# Side-chain swaps in a minibinder against an ABM domain protein

The target is an ABM domain-containing protein from Sphingomonadales, possibly one domain of a larger chain. Its site is an alanine-rich helical surface bordered by loops and charged side chains.

Target sequence: MAKIVISAQIDLDPAQREEALKKGKVHIDAALAQPGCIAYDWSADGNDPARVNVFEEWESEEALAAHFAGQAYAGMRDHIGTFGLTNAVSRKYRVDAEGPVYNAEGVATEAFD

Starting binder, 63 residues: SKHTKRAIIEALQRDLSVYEEELRELREDGGGMDPEEREEAIELTEASRQRVVELIEKYEAQQ

Folding the sequences together gives this model.
């Protein structure tokens, strides 16, 4: 079963972004508690005051499907929609290989061995 | 894995219970909700409930 990685960018009302993330914590915690959730990161972008960057990692397609069907996803979607949502772009990746960026010598490498 | 899939099913069963309670509440009273909003909420929640049931059945069959 292939791991799934999601990268998303969301634009909110810049005056409300901080409150949206603070009050969204309950939904983030709920997603992190779901079986197969490895990462569920919602972060304010350091350069664009409207932007939220989202990174997710799921053990399998099954875990991700359950997330999309469940209360954590629905709750966050509904929550974010009340803070001036103007744009949302996301992509998912089926992982065929993964490994550390730095080898045993501490050198960055593009190799997956 | 079989163990992880069992945990997913159990989590889905908890979400199913939440959707069923939400539907019960919407159908009984709606909390002063506008009738059109109430009907839309029922439809969306029922779709969510059905999707959860589908996933439970699918993953149970895979064990």

All structures and changes in binding here come from computer predictions, not measurements. Swaps are always in the binder, and the residues it contacts are marked as the target's.

## Mutant 1

Q: In the starting design, Ala7 and Ala11 touch target Pro35, Leu12 meets target Ala66, and Asp15 hydrogen-bonds to the backbone of target Gln71. What do Ala7Ile, Ala11Gly, Leu12Gly and Asp15Lys do?

A: Predicted affinity decreases sharply, and no reliable pose emerges. The glycines may loosen the first helix while lysine forfeits the hydrogen bond. The start remains the running best.

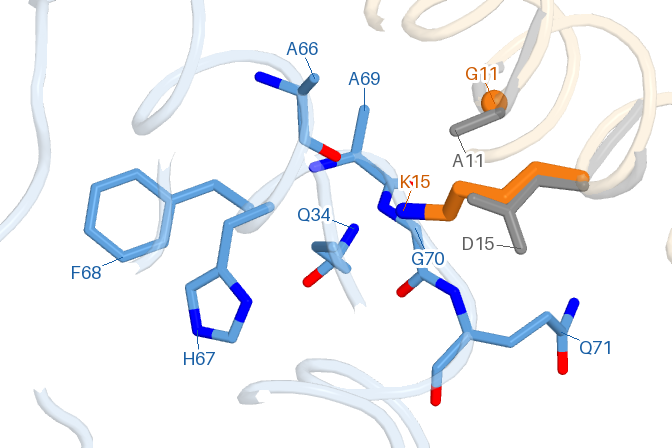
Asp15Lys and Ala11Gly overlaid on the earlier pose near target Gln34, Gly70 and Gln71, with old side chains gray, new ones orange and target residues blue. Here and below, any dashes link polar atoms that lie close in one sampled model; the text goes by what most predictions agree on, which may be fewer bonds.

## Mutant 2

Q: Val18 rests against target Gln71, which Glu22 only grazes. What follows from Val18Arg and Glu22Gly?

A: The predicted effect is strongly negative. The binder sits differently, with Arg18 against target Ala30 and Ala33 and salt-bridged to target Asp29. That charge pair may draw it out of position.

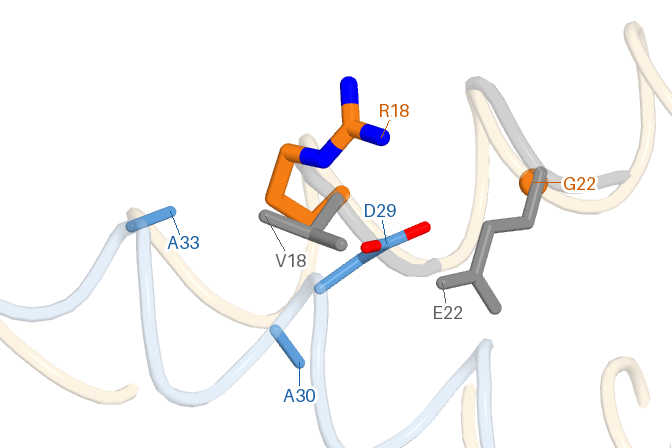
Val18Arg and Glu22Gly near target Asp29, Ala30 and Ala33, with the old binder overlaid on the new pose.

## Mutant 3

Q: Ile8 contacts target Glu62 and Ala63, Ala11 touches target Pro35, and loop residue Gly31 has no regular partner. How do Ile8Leu, Ala11Gln and Gly31Leu fare?

A: They are predicted to be helpful, giving a new running best. Leu8 keeps both contacts and joins Gln11 on target Pro35, while Leu31 stays unengaged. His3 gains contact with target Gly36 and hydrogen bonds to target Glu59. Leucine's shape may seat the helix better, though no swap is isolated.

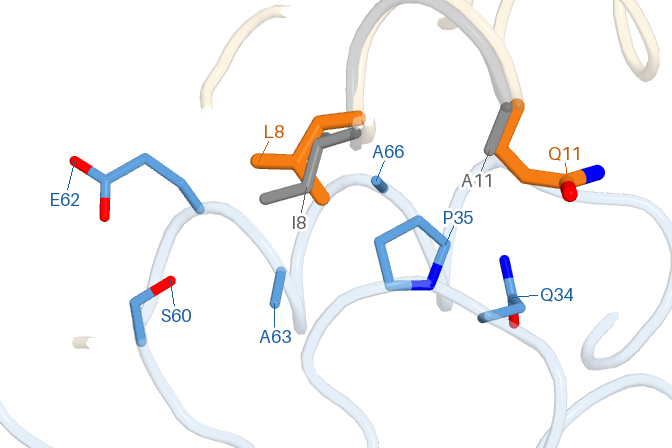
Ile8Leu and Ala11Gln near target Pro35, Glu62 and Ala63.

## Mutant 4

Q: Lys2's backbone hydrogen-bonds to target Glu59, Leu12 meets target Ala66, and Val18 and, faintly, Glu22 touch target Gln71. What about Lys2Gln, Leu12Tyr, Val18Ala and Glu22Phe?

A: The set is computed to be highly unfavorable, with uncertain docking. Tyrosine may be too bulky at position 12.

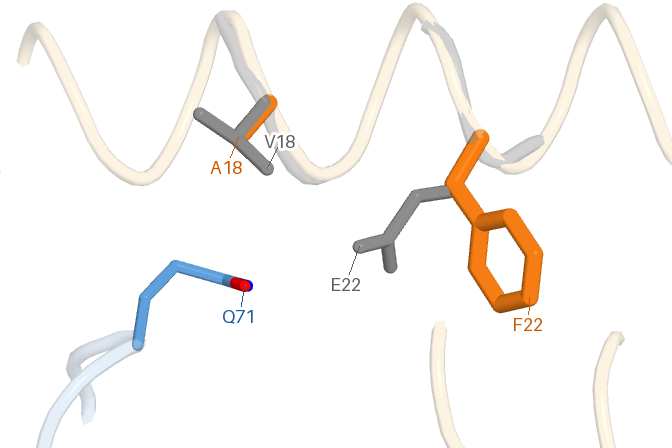
Val18Ala and Glu22Phe overlaid on the earlier pose beside target Gln71.

## Mutant 5

Q: Leu8 spans target Pro35, Glu62 and Ala63, Leu12 covers target Ala66, and Asp15 and Val18 meet target Gln71. What happens with Leu8Phe, Leu12Lys, Asp15His and Val18Ala?

A: Predicted affinity is much lower, and the binder's placement is unresolved. Burying lysine's charge against alanine is one plausible cost.

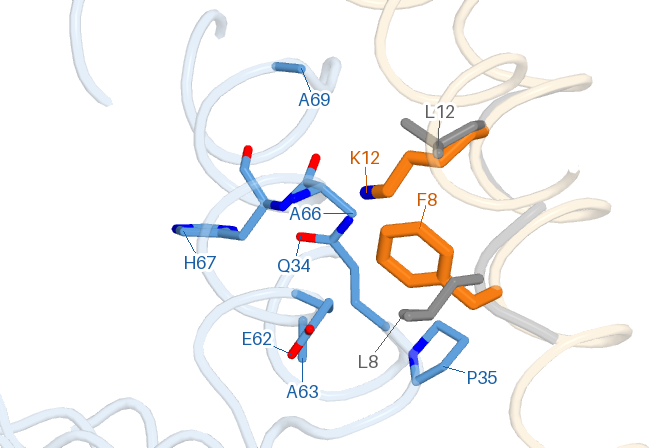
Leu8Phe and Leu12Lys on the earlier pose near target Pro35, Glu62 and Ala66.

## Mutant 6

Q: His3 hydrogen-bonds to target Glu59 and Ser60, Leu8 lies against target Pro35, and Lys5 and Glu22 merely brush the target. How do His3Met, Lys5Arg, Leu8Phe and Glu22Gly perform?

A: They are predicted to be very harmful, leaving no dependable pose. Methionine cannot reproduce histidine's side-chain hydrogen bonds, and phenylalanine may crowd position 8.

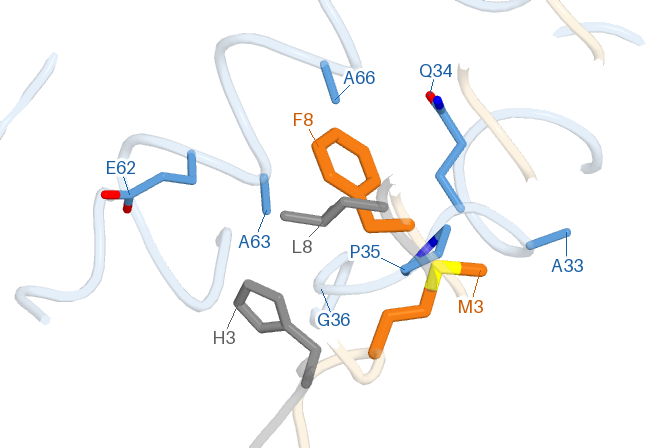
His3Met and Leu8Phe on the earlier pose near target Pro35, Gly36 and Ala63.

## Mutant 7

Q: Ala7 and Gln11 touch target Pro35, while Tyr19 hydrogen-bonds to target Gln71 and the backbone of target Ala69 and Gly70. What comes of Ala7Met, Gln11Leu and Tyr19Leu?

A: Predicted affinity decreases steeply, with no settled arrangement. Leucine lacks tyrosine's hydroxyl, so lost hydrogen bonds may contribute.

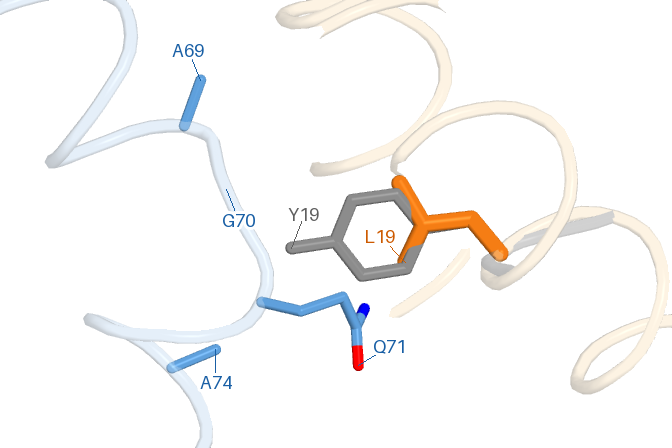
Tyr19Leu on the earlier pose near target Ala69, Gly70 and Gln71.

## Mutant 8

Q: Ser1 grazes target Glu59, Lys2's backbone bonds to it, Leu8 meets target Pro35, Glu62 and Ala63, and Arg51 skims target Ala69. What do Ser1Trp, Lys2Thr, Leu8Tyr and Arg51Tyr yield?

A: A large negative effect is predicted, and the pose is unreliable. Like phenylalanine, tyrosine may overfill position 8, though neither is tested alone.

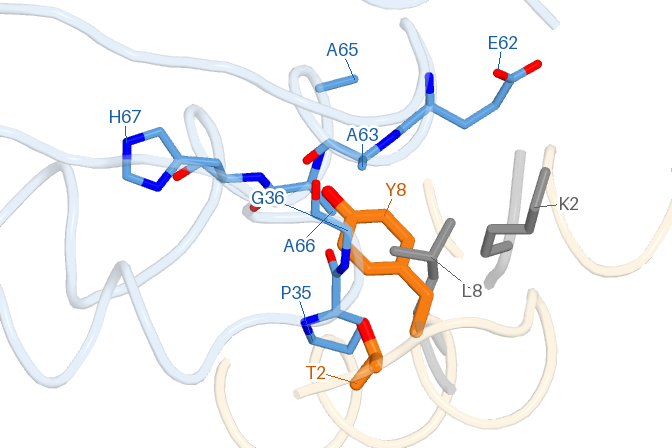
Leu8Tyr and Lys2Thr on the earlier pose near target Pro35, Glu62 and Ala63.

## Mutant 9

Q: Asp15 lies against target Gly70 and bonds to the backbone of target Gln71, which Glu22 brushes. How does Asp15Tyr with Glu22Gly compare?

A: Predicted affinity is far lower, without a clear docking position. A small hydrogen-bond acceptor probably suits this backbone better than a ring, and glycine may weaken the helix.

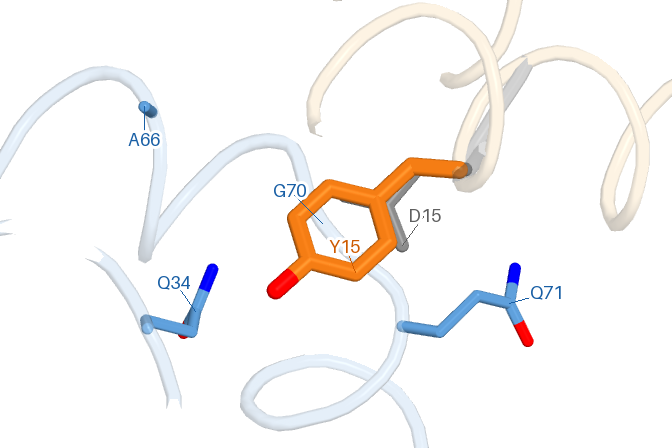
Asp15Tyr on the earlier pose near target Gly70 and Gln71.

## Mutant 10

Q: Lys2, Ala7 and Asp15 contact target Glu59, Pro35 and Gln71 respectively, while Ala41 has no lasting contact. What results from Lys2Tyr, Ala7Glu, Asp15Tyr and Ala41Leu?

A: The combination is computed to be very unfavorable, and its pose is uncertain. Glu22 stays this time, adding to the suspicion that Asp15 matters.

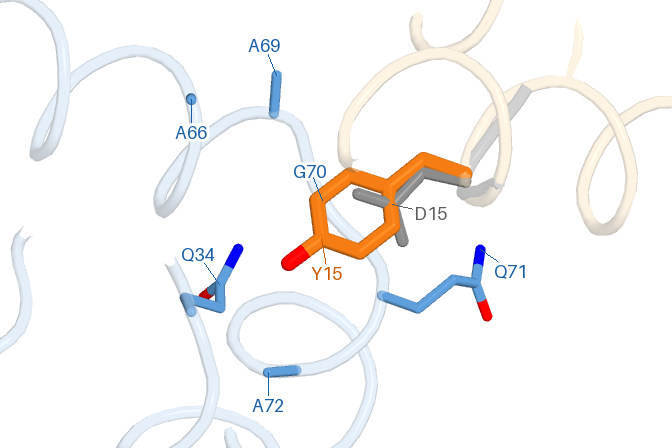
Asp15Tyr on the earlier pose near target Ala69, Gly70 and Gln71.

## Mutant 11

Q: Ala7 touches target Pro35, and Tyr19 hydrogen-bonds to target Ala69, Gly70 and Gln71. What about Ala7Ile with Tyr19Leu?

A: The pair is predicted to be severely harmful, with no trustworthy pose. As in mutant 7, lost tyrosine bonds, hydrophobic bulk at position 7, or both could be responsible.

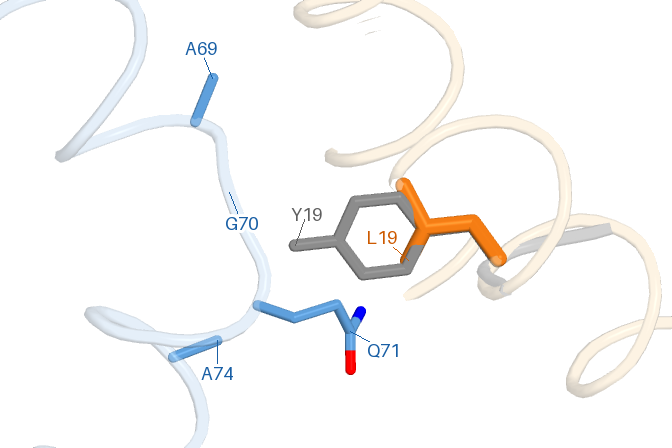
Tyr19Leu on the earlier pose near target Ala69, Gly70, Gln71 and Ala74.

## Mutant 12

Q: Val18 contacts target Gln71, while Tyr59 leans on target Glu62 and hydrogen-bonds to its backbone. What do Val18Gly and Tyr59Phe do?

A: Predicted affinity increases, and both swaps enter the running best. Phe59 still leans on target Glu62 without the hydrogen bond, and Gly18 hardly reaches target Gln71. These reduced contacts do not explain the gain.

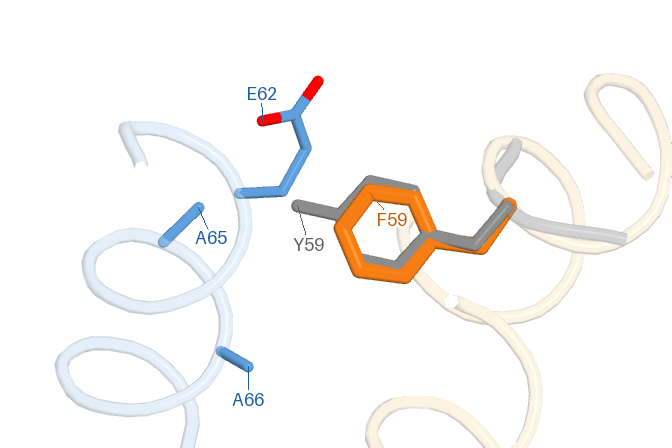
Tyr59Phe near target Glu62, Ala65 and Ala66.

## Mutant 13

Q: His3 bonds to target Glu59 and Ser60, Ala7 touches target Pro35, and Ser48 grazes target Ala69. How do His3Tyr, Ala7Asp and Ser48Asp fare?

A: They are predicted to be harmless but bring no clear gain, so the running best stands. Tyr3 keeps the bond to target Ser60, Asp7 stays on target Pro35, and Asp48 forms a salt bridge with target Arg77. Arg51 now lies near that same arginine, and repulsion may offset the bridge.

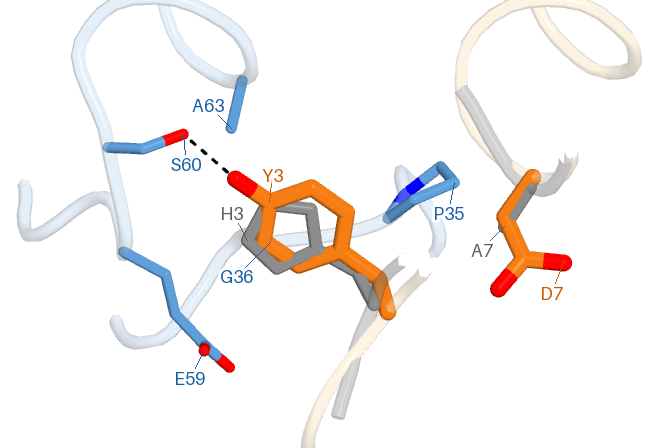
His3Tyr and Ala7Asp near target Pro35, Glu59 and Ser60.

## Mutant 14

Q: His3, Ala7 and Ser48 begin with those same contacts, and Leu44 has no consistent partner. What happens with His3Tyr, Ala7Asp, Leu44Gln and Ser48Asp?

A: The predicted effect is positive, and all four join the running best. Gln44 rests against target Arg77 alongside the Asp48 bridge, although Asp48 also nears the like-charged target Asp78. Tyr19 reaches target Ala74. Only Leu44Gln separates this mutant from the previous one, suggesting that a polar side chain suits the arginine's surroundings.

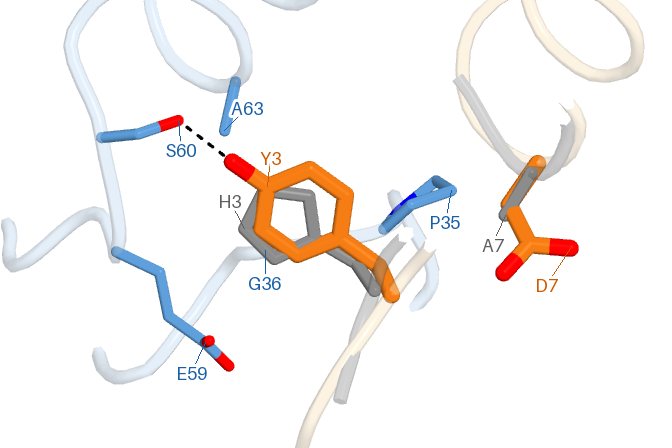
His3Tyr and Ala7Asp near target Pro35, Gly36 and Ser60.

## Mutant 15

Q: Lys5 now forms a salt bridge with target Glu62, and Gln11 touches target Pro35. What follows from Lys5Leu and Gln11Arg?

A: Predicted affinity decreases greatly, and no convincing pose remains. Leucine cannot keep the bridge, and arginine may fit poorly beside the proline.

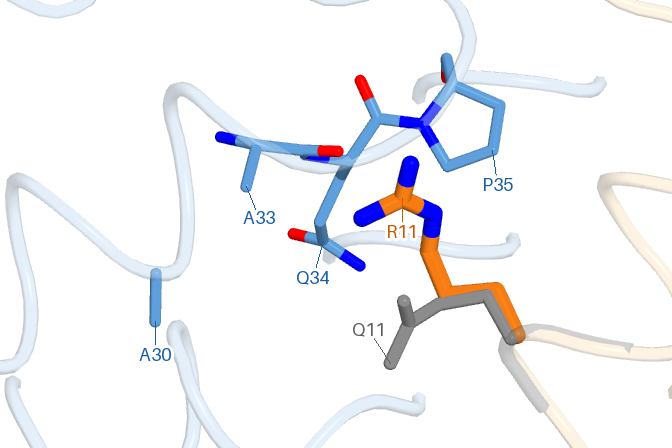
Gln11Arg on the earlier pose near target Ala33, Gln34 and Pro35.

## Mutant 16

Q: Tyr3 bonds to target Ser60 and Tyr19 to the backbone of target Ala69 through Gln71; Arg51 lies near target Arg77, and Phe59 on target Glu62. What do Tyr3His, Tyr19Arg, Arg51Leu and Phe59Leu yield?

A: The result is computed to be strongly unfavorable, with doubtful placement. Histidine served at position 3 earlier, so losing the rings at 19 and 59 seems a likelier cause.

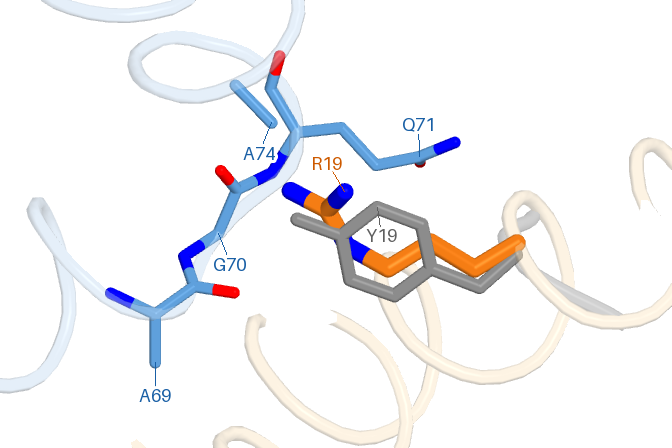
Tyr19Arg on the earlier pose near target Ala69, Gly70 and Gln71.

## Mutant 17

Q: Arg14 brushes target Gln71, Ala47 has no steady partner, and Val52 sits on target Ala69. How do Arg14Gln, Ala47Ile and Val52Ala compare?

A: Predicted affinity is higher, and the swaps are kept. Gln14 and Ile47 add no contacts, and Ala52 only grazes target Ala69. However, Leu12 reaches target Ala69, Tyr19 settles against target Gly70, and Arg51 leaves target Arg77 for target Phe68. The smaller residue at 52 may allow closer seating and less repulsion, though it is not tested alone.

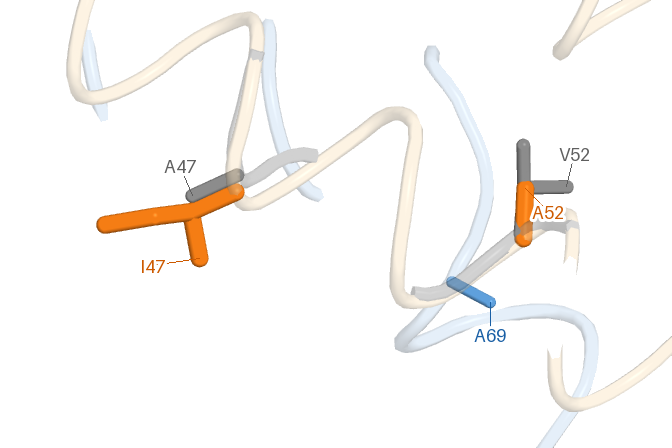
Val52Ala and Ala47Ile with target Ala69.

## What this target wants

Mutant 17 is the overall best, with far higher predicted affinity than the start. It combines the swaps of mutants 3, 12, 14 and 17.

Final sequence: SKYTKRDLIEQLQQDLSGYEEELRELREDGLGMDPEEREEAIEQTEIDRQRAVELIEKFEAQQ

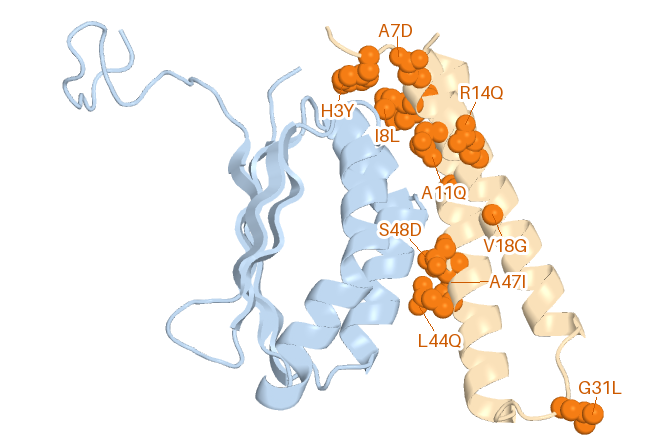
The final complex, with the target pale blue, the binder pale orange and side chains that differ from the start as orange spheres.

The predictions favor leucines at binder positions 8, 12 and 55 over the target's alanine-rich helix, with Asp15 and Tyr19 hydrogen-bonding to the backbone around target Gly70 and Glu22 bonding to target Gln71. Tyr3, Asp7 and Gln11 gather around target Pro35. At the charged edges, Lys5 and Phe59 engage target Glu62, while polar Gln44 and acidic Asp48 meet target Arg77. Positions 18 and 52 can be small.

They disfavor designs that put aromatics at position 8, replace Leu12, Asp15, Tyr19 or Glu22, or remove the charge at position 5. Those swaps always came with others, so each warning is an inference.